Comparing nanobody variants against a RelE/ParE family toxin

The target, a type II toxin-antitoxin system RelE/ParE family toxin from Actinomycetes: MKTIEAAKDRDGAEQAANFIAKLERSRRRKDRDRIADIAVRFNDFAVNGRLRAPREINDLEDGIKEIKAGDVRLPFYEEQAGGHRGLVRLTHGFSKKQQKCPLKEIRKAIAIRREDQQQ

The starting binder, a nanobody: QVQLVESGGGMVQPGGSLRLSCAASGFTNSIYGMGWVRRAPGKGPEWVSVILWPGGMTSYADSVEGRFTISRDNAKNTLYLQMNSLKPEDTALYYCARLPISRSGDLRQYWGQGTQVTVSS

Co-folded model of the target and the binder:
Amino acid sequence: MKTIEAAKDRDGAEQAANFIAKLERSRRRKDRDRIADIAVRFNDFAVNGRLRAPREINDLEDGIKEIKAGDVRLPFYEEQAGGHRGLVRLTHGFSKKQQKCPLKEIRKAIAIRREDQQQ
Amino acid sequence: QVQLVESGGGMVQPGGSLRLSCAASGFTNSIYGMGWVRRAPGKGPEWVSVILWPGGMTSYADSVEGRFTISRDNAKNTLYLQMNSLKPEDTALYYCARLPISRSGDLRQYWGQGTQVTVSS
Repeated sequence: MKTIEAAKDRDGAEQAANFIAKLERSRRRKDRDRIADIAVRFNDFAVNGRLRAPREINDLEDGIKEIKAGDVRLPFYEEQAGGHRGLVRLTHGFSKKQQKCPLKEIRKAIAIRREDQQQ
Repeated sequence: QVQLVESGGGMVQPGGSLRLSCAASGFTNSIYGMGWVRRAPGKGPEWVSVILWPGGMTSYADSVEGRFTISRDNAKNTLYLQMNSLKPEDTALYYCARLPISRSGDLRQYWGQGTQVTVSS
């Protein structure tokens, strides 16, 4: 099993949680579909501890991975310090516009991981 | 303080029925994804059923679809799992869970201690 949490940036903001909340507040059908896709993916990952590459999960760079839920991408890193295995910390979320993850999103995830770890 | 307390487990013969309850406190359960997870002896965890907030989806594992029904009572802040046509393979410790998805964006997960279901002759 995995524990899924939102990482905190330097201001204490949980950008992944804020992204999900924005989708939930939307009245667009597309955003309701995104919420459903995220719920399925998070349930599978939290319970089974694994997702199928490349359709559901990808390795990106420098220990950053991403959960894929429809056209939504949720970069994360795993914390294993002190025997807390299976801790997943989501850095943020974005909607995919291209097949390849933009370098800016990878760099953002790395930066948020650094900020989260310094909390 | 979030708490999840399961009840309704027990011993039952194949073909029987049980209804599990999960009393939730410390949060409004109707804005969170909720579910049932089971752990059979010697096996890893298996999700059984998921329910999102009102107007959302319910979903079942293939192995229980058609036999189990998840529901909630918002007035009682309680989650249910009706289990019919029980089989020996359904023997497991059943956990109520608050899933890492909500209308507020809160991703914190919680698990109960579980209630034992034993299906045998």

The site is a largely helical face of the toxin, together with its N-terminal segment. The binder's CDR2 and CDR3 loops cover nonpolar target residues such as Ile35, Ala39 and Phe42 and reach the acidic Glu24, while its framework rests against target Met1 and Val47. Numbering runs sequentially along each chain and follows no antibody scheme.

All structures and binding outcomes here are computed predictions, not measurements. Each candidate is made from the incumbent, the best design so far, and compared with it.

Q: Binder Pro54, in CDR2, has no lasting contact with the target. How does P54D fare?

A: It is favored by the calculation and becomes the incumbent. Asp54 makes no lasting contact either, so contacts do not explain the gain. Longer-range attraction to the basic stretch around target Arg32 is one possibility.

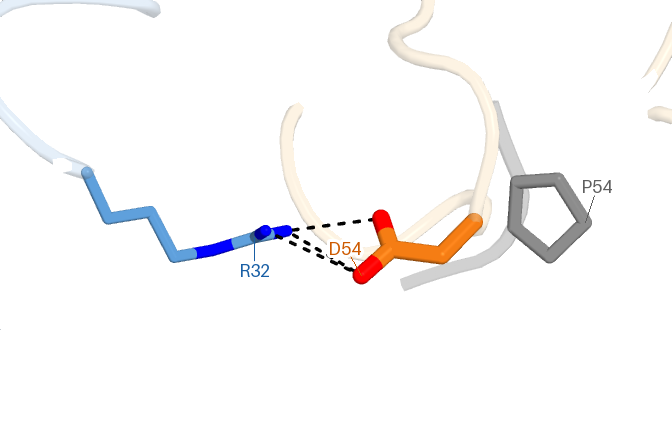
P54D near target Arg32, with the old side chain gray, the new one orange and the target blue. In every panel, a dashed line is a polar contact in that particular model; a bond that most other predictions lack is treated as absent in the text.

Q: Binder Arg103, in CDR3, lies against target Glu24 and forms a salt bridge with it, while Gly56 in CDR2 has no steady partner. What follows from G56Q with R103Y?

A: Predicted affinity is far lower, and neither edit is kept. The candidate cannot be placed reliably on the target. Losing the salt bridge is a plausible cause, though the effect of G56Q cannot be separated out.

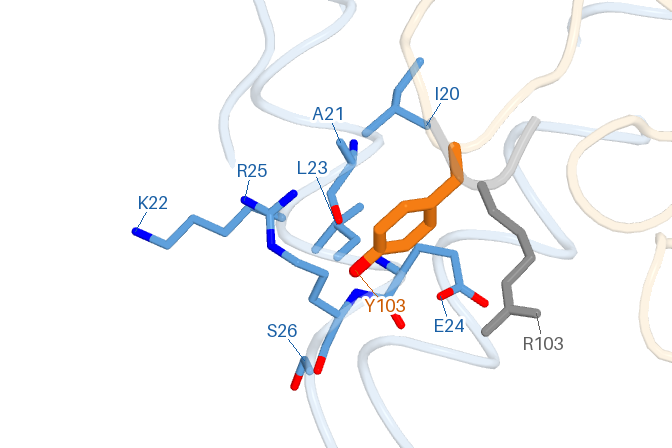
R103Y laid onto the earlier design's pose, beside target Ile20 through Ser26.

Q: Binder Met57, in CDR2, touches Ala36 on a target helix. What does M57W do?

A: The candidate scores about level with the incumbent, so Met57 stays. Trp57 also touches Ala36, and binder Leu52 picks up target Ile35, but the larger side chain apparently offers no net advantage.

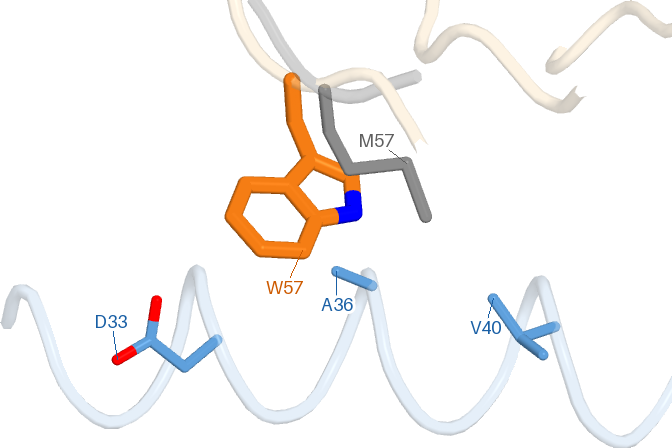
M57W with target Asp33, Ala36 and Val40.

Q: M57F puts a different aromatic residue in place of the same methionine beside target Ala36. How does it compare?

A: It comes out far ahead in the prediction and is carried forward. Phe57 keeps Ala36 and also reaches target Val40, a helical turn along. Its flat, nonpolar ring probably fits this patch more closely than flexible methionine or bulkier tryptophan.

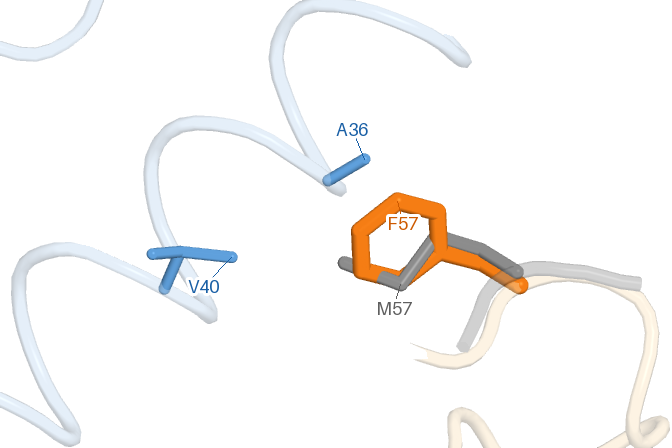
M57F with target Ala36 and Val40.

Q: R103W exchanges the binder arginine paired with target Glu24 for tryptophan. What is the result?

A: The edit is strongly disfavored by the calculation, and Arg103 remains. Trp103 leans on target Arg25 and hydrogen-bonds to Glu24 through its own backbone. These contacts seem a poor substitute for the pairing of opposite charges.

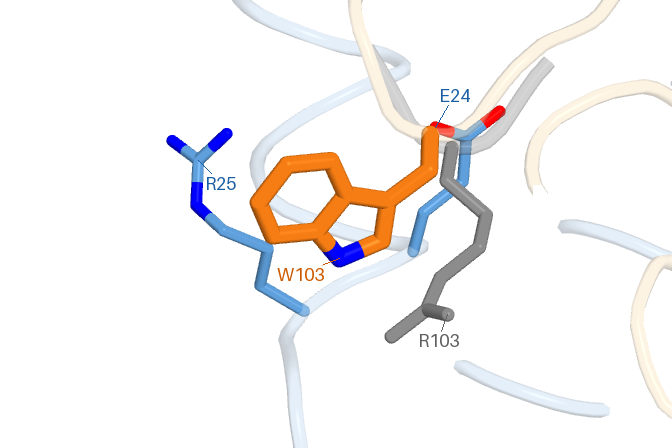
R103W with target Glu24 and Arg25.

Q: Binder Phe57 spans target Ala36 and Val40. What happens when F57Y adds a hydroxyl to its ring?

A: The candidate scores far below the incumbent and is dropped. Tyr57 holds Ala36 but loses Val40. Binder Leu52 gains contacts, while binder Pro45, Trp47 and Ile101 part from target Met1, Val47 and Ile20, respectively. The polar hydroxyl may sit poorly on this nonpolar patch and disturb packing farther away.

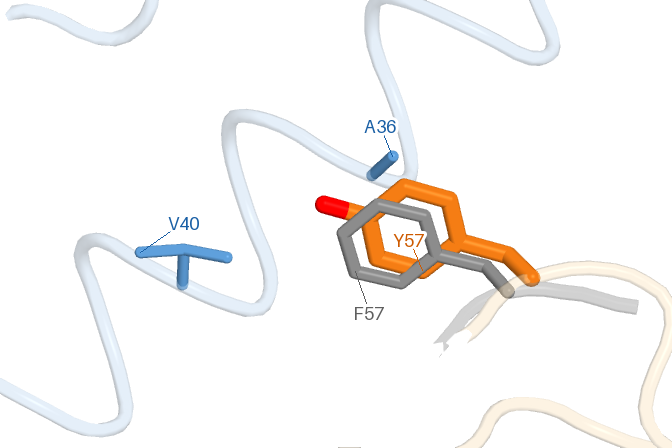
F57Y with target Ala36 and Val40.

Q: In CDR3, binder Pro100 sits against target Ile4 and Phe42, and binder Gly105 only grazes target Ala17, Ile20 and Ala21. How do P100A and G105L fare together?

A: The pair is expected to hurt greatly and is set aside. Ala100 retains Ile4 but not Phe42, Leu105 meets target Glu14 and Ala17, and binder Pro45 and Trp47 lose contacts. Removing proline's rigid ring or adding bulk at 105 could each be responsible.

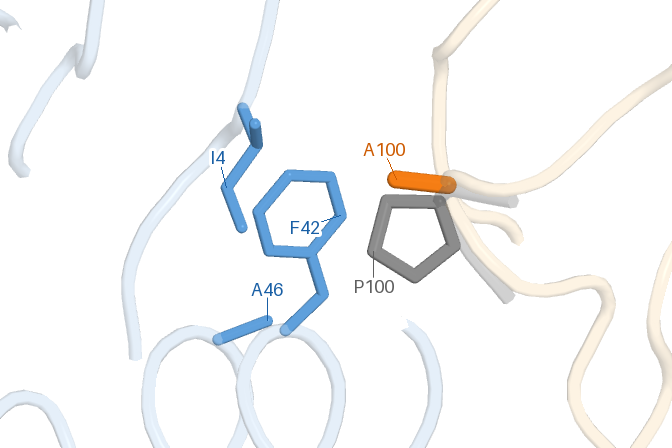
P100A with target Ile4, Phe42 and Ala46.

Q: What about G105R alone, where the binder's glycine skims the target helix around Ala17?

A: It falls far behind in the prediction, so Gly105 stays. Arg105 contacts Ala17 and hydrogen-bonds to target Asn18, but brings its positive charge close to target Arg25. Repulsion, or the loss of glycine's small size and backbone freedom, may outweigh the new contacts.

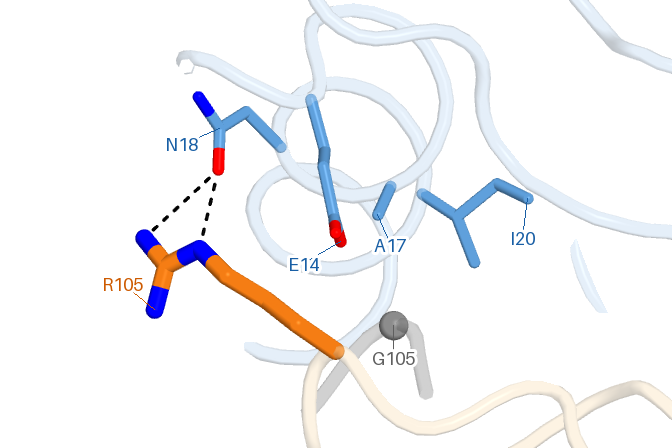
G105R with target Glu14, Ala17, Asn18 and Ile20.

Q: Binder Ser104, in CDR3, brushes target Ala17 and Ala21. What is the effect of S104W?

A: Predicted affinity is essentially unchanged, and the edit is not adopted. Trp104 makes the same glancing contact, while binder Ile101 loses target Ile20. The large ring probably remains mostly exposed to solvent.

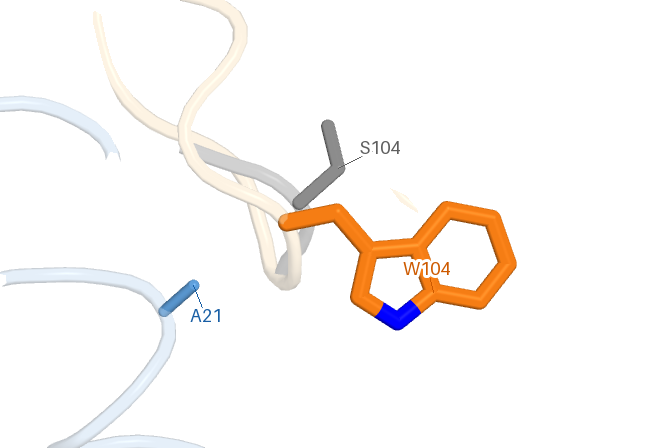
S104W near target Ala21.

Q: Binder Leu99, in CDR3, rests on target Asn43. How does L99Y compare?

A: The calculation disfavors it heavily, leaving Leu99 in place. Tyr99 still rests on Asn43 and adds a hydrogen bond to it, and binder Leu52 gains target Ala39. However, binder Val50 loses Asn43 and binder Trp53 loses target Ile35. Accommodating the hydroxyl-bearing ring may cost more than the bond returns.

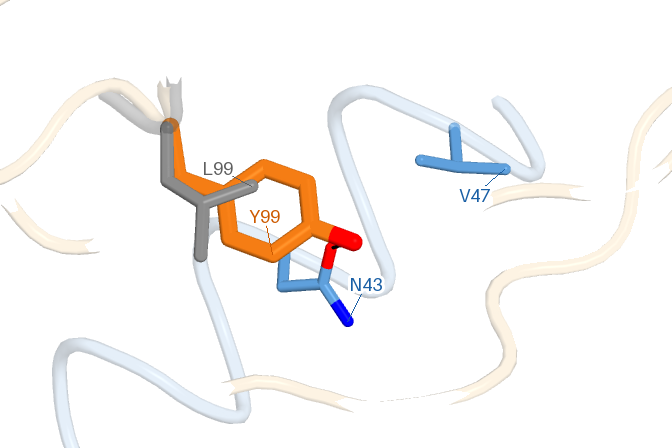
L99Y with target Asn43 and Val47.

Q: Binder Gly56 has no steady target contact, and binder Leu99 touches target Asn43. What comes of G56Y with L99F?

A: The prediction is roughly a tie, and the incumbent stands. Tyr56 lies along target Arg32 and hydrogen-bonds to its backbone, while Phe99 keeps Asn43. Binder Leu52 gains target Ala39, but binder Trp47 and Trp53 lose target Asp44 and Ile35, respectively. Both edits may be neutral, or their effects may cancel.

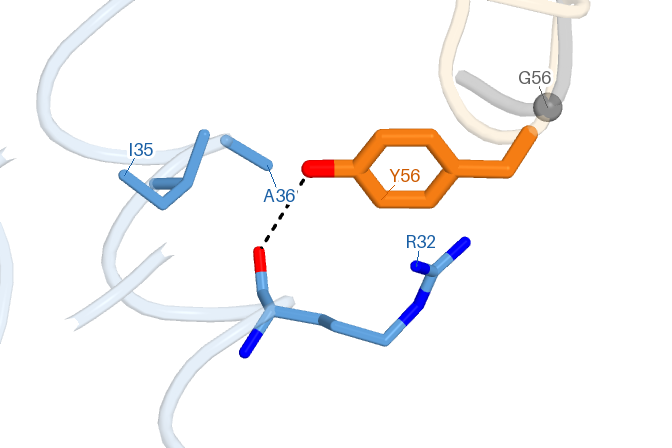
G56Y with target Arg32, Ile35 and Ala36.

Q: Binder Ile31, in CDR1, makes no sustained target contact, and binder Ser104 only just reaches target Ala17 and Ala21. How does I31D with S104T fare?

A: This candidate scores above the incumbent and replaces it. Asp31 has no steady partner, Thr104 remains marginal, and binder Trp47 loses target Asp44, so the contacts leave the gain unexplained. Neither edit can be credited alone.

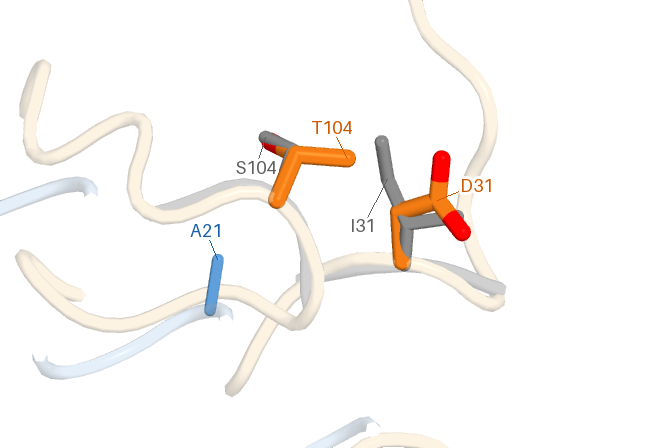
S104T and I31D, with target Ala21.

Q: Binder Phe57 covers target Ala36 and Val40, and binder Arg103 pairs with target Glu24. What do F57K and R103E do together?

A: Predicted affinity is much lower, and both are discarded. Lys57 keeps Ala36 and forms a salt bridge with target Asp33, but gives up Val40. Glu103 has only a backbone hydrogen bond to Glu24, and binder Gln109 loses its bond to target Ile4. Reduced nonpolar packing and an acid placed near Glu24 could both contribute.

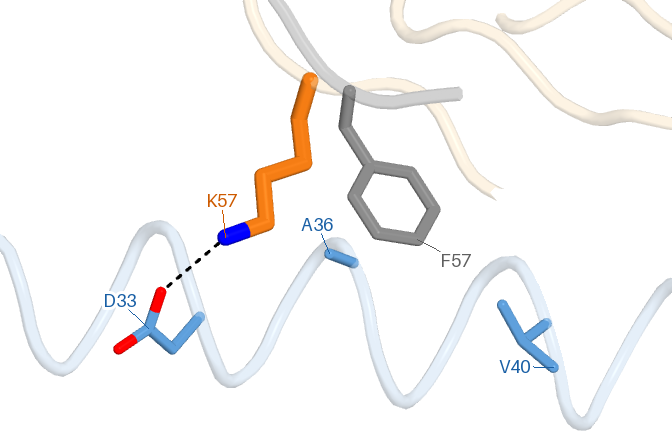
F57K with target Asp33, Ala36 and Val40.

Q: In the incumbent, Leu52 of CDR2 contacts target Ala36, and Thr104 of CDR3 grazes target Ala17 and Ala21. What is predicted for L52G with T104G?

A: The candidate comes out far behind in the prediction and is not kept. Neither glycine holds a contact, and the binder shifts on the target. It gains some packing elsewhere, but binder Pro45, Trp47 and Phe57 leave target Met1, Val47 and Val40, respectively. Lost side-chain support or looser loops might explain this, with each edit's share unknown.

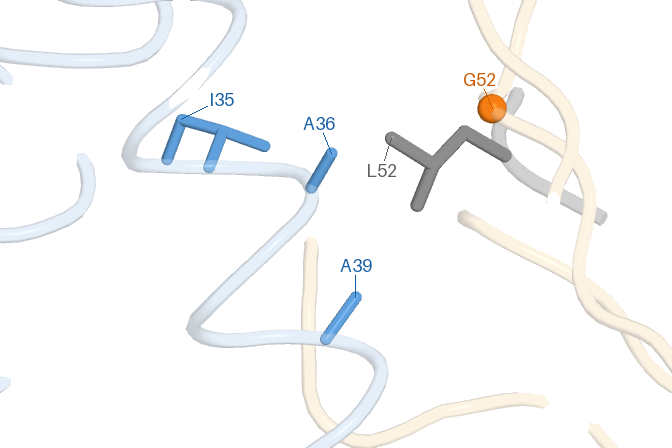
L52G with target Ile35, Ala36 and Ala39.

Q: F57W enlarges the binder ring that lies over target Ala36 and Val40. How does it rank?

A: It scores far below the incumbent, which keeps Phe57. Trp57 touches both residues here, so reaching Val40 is not sufficient. Binder Leu52 and Trp111 gain contacts, while binder Gln109 loses its hydrogen bond to the backbone of target Lys2. The wider ring may fit less well, though the contacts do not settle the cause.

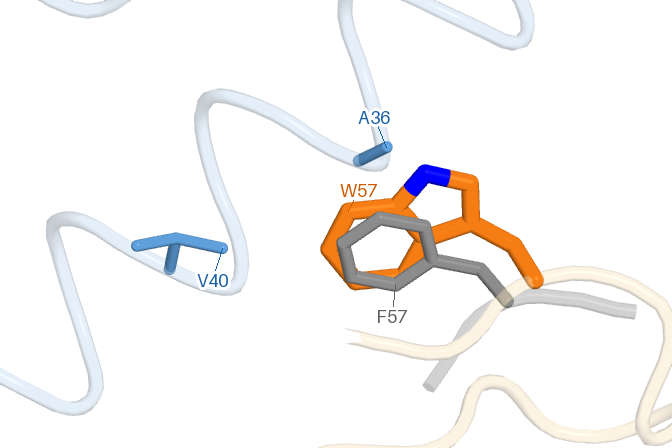
F57W with target Ala36 and Val40.

Q: In CDR2, binder Val50 touches target Asn43, and binder Phe57 covers target Ala36 and Val40. What results from V50Q with F57L?

A: These edits are expected to hurt substantially, and the incumbent is retained. Gln50 meets Val40 and hydrogen-bonds to Asn43, while Leu57 reaches only Ala36. Binder Leu52 and Leu99 add contacts, but binder Gln109 loses its bond to target Ile4. Leucine may cover the patch less well, or polar glutamine may be costly to bury.

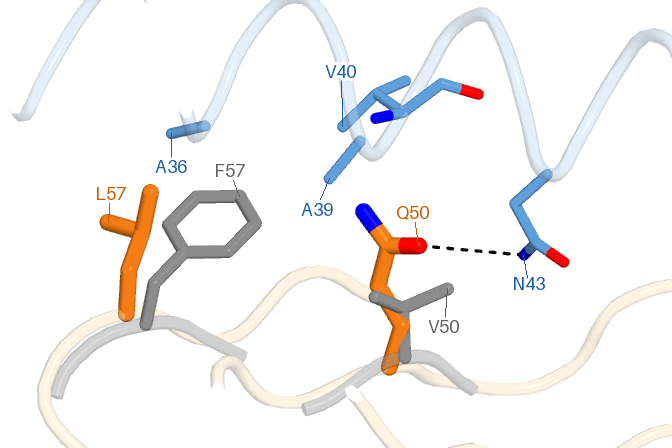
V50Q and F57L with target Ala36, Ala39, Val40 and Asn43.

The best design overall carries I31D, P54D, M57F and S104T. Its predicted affinity is far higher than that of the start, and its interface is modeled with confidence.

Its sequence: QVQLVESGGGMVQPGGSLRLSCAASGFTNSDYGMGWVRRAPGKGPEWVSVILWDGGFTSYADSVEGRFTISRDNAKNTLYLQMNSLKPEDTALYYCARLPISRTGDLRQYWGQGTQVTVSS

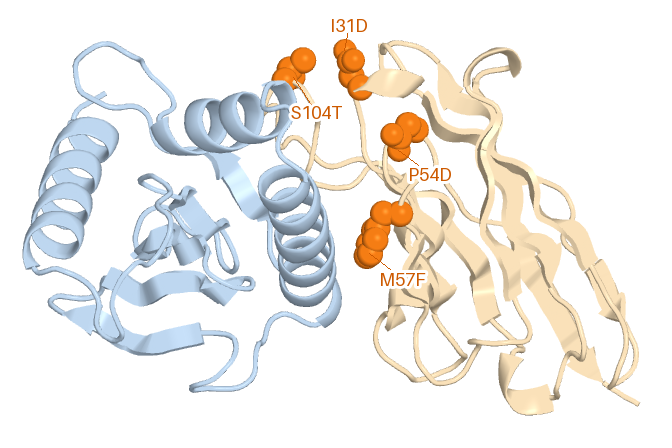
The whole final complex, with the target pale blue, the binder pale orange and side chains that differ from the start as orange spheres.

Against this target, the predictions favor closely fitted nonpolar packing supported by a salt bridge. The clearest preferences are phenylalanine at binder position 57, over target Ala36 and Val40, and arginine at 103, opposite target Glu24. Methionine, tyrosine and tryptophan all trail phenylalanine at 57, suggesting that both shape and polarity matter.

The rest of the modeled interface is mostly hydrophobic, though these positions are not tested singly. Binder Leu52, Trp53 and Ile101 cover the target helix from Ile35 to Ala39, and binder Pro100 meets target Ile4 and Phe42. Binder Val50 and framework residues Val37, Pro45, Trp47 and Trp111 cover the area around target Met1, Asn43 and Val47. Binder Gln109 adds hydrogen bonds to the target backbone at Lys2 and Ile4.

At the binder's margins, the predictions favor Asp54 and the combination of Asp31 with Thr104, and they tolerate bulk at 104. They disfavor tyrosine at 99, arginine at 105, glycines at both 52 and 104, and alanine at 100 combined with leucine at 105. A new hydrogen bond or salt bridge is not expected to be enough when it comes at the expense of existing packing or charge pairing.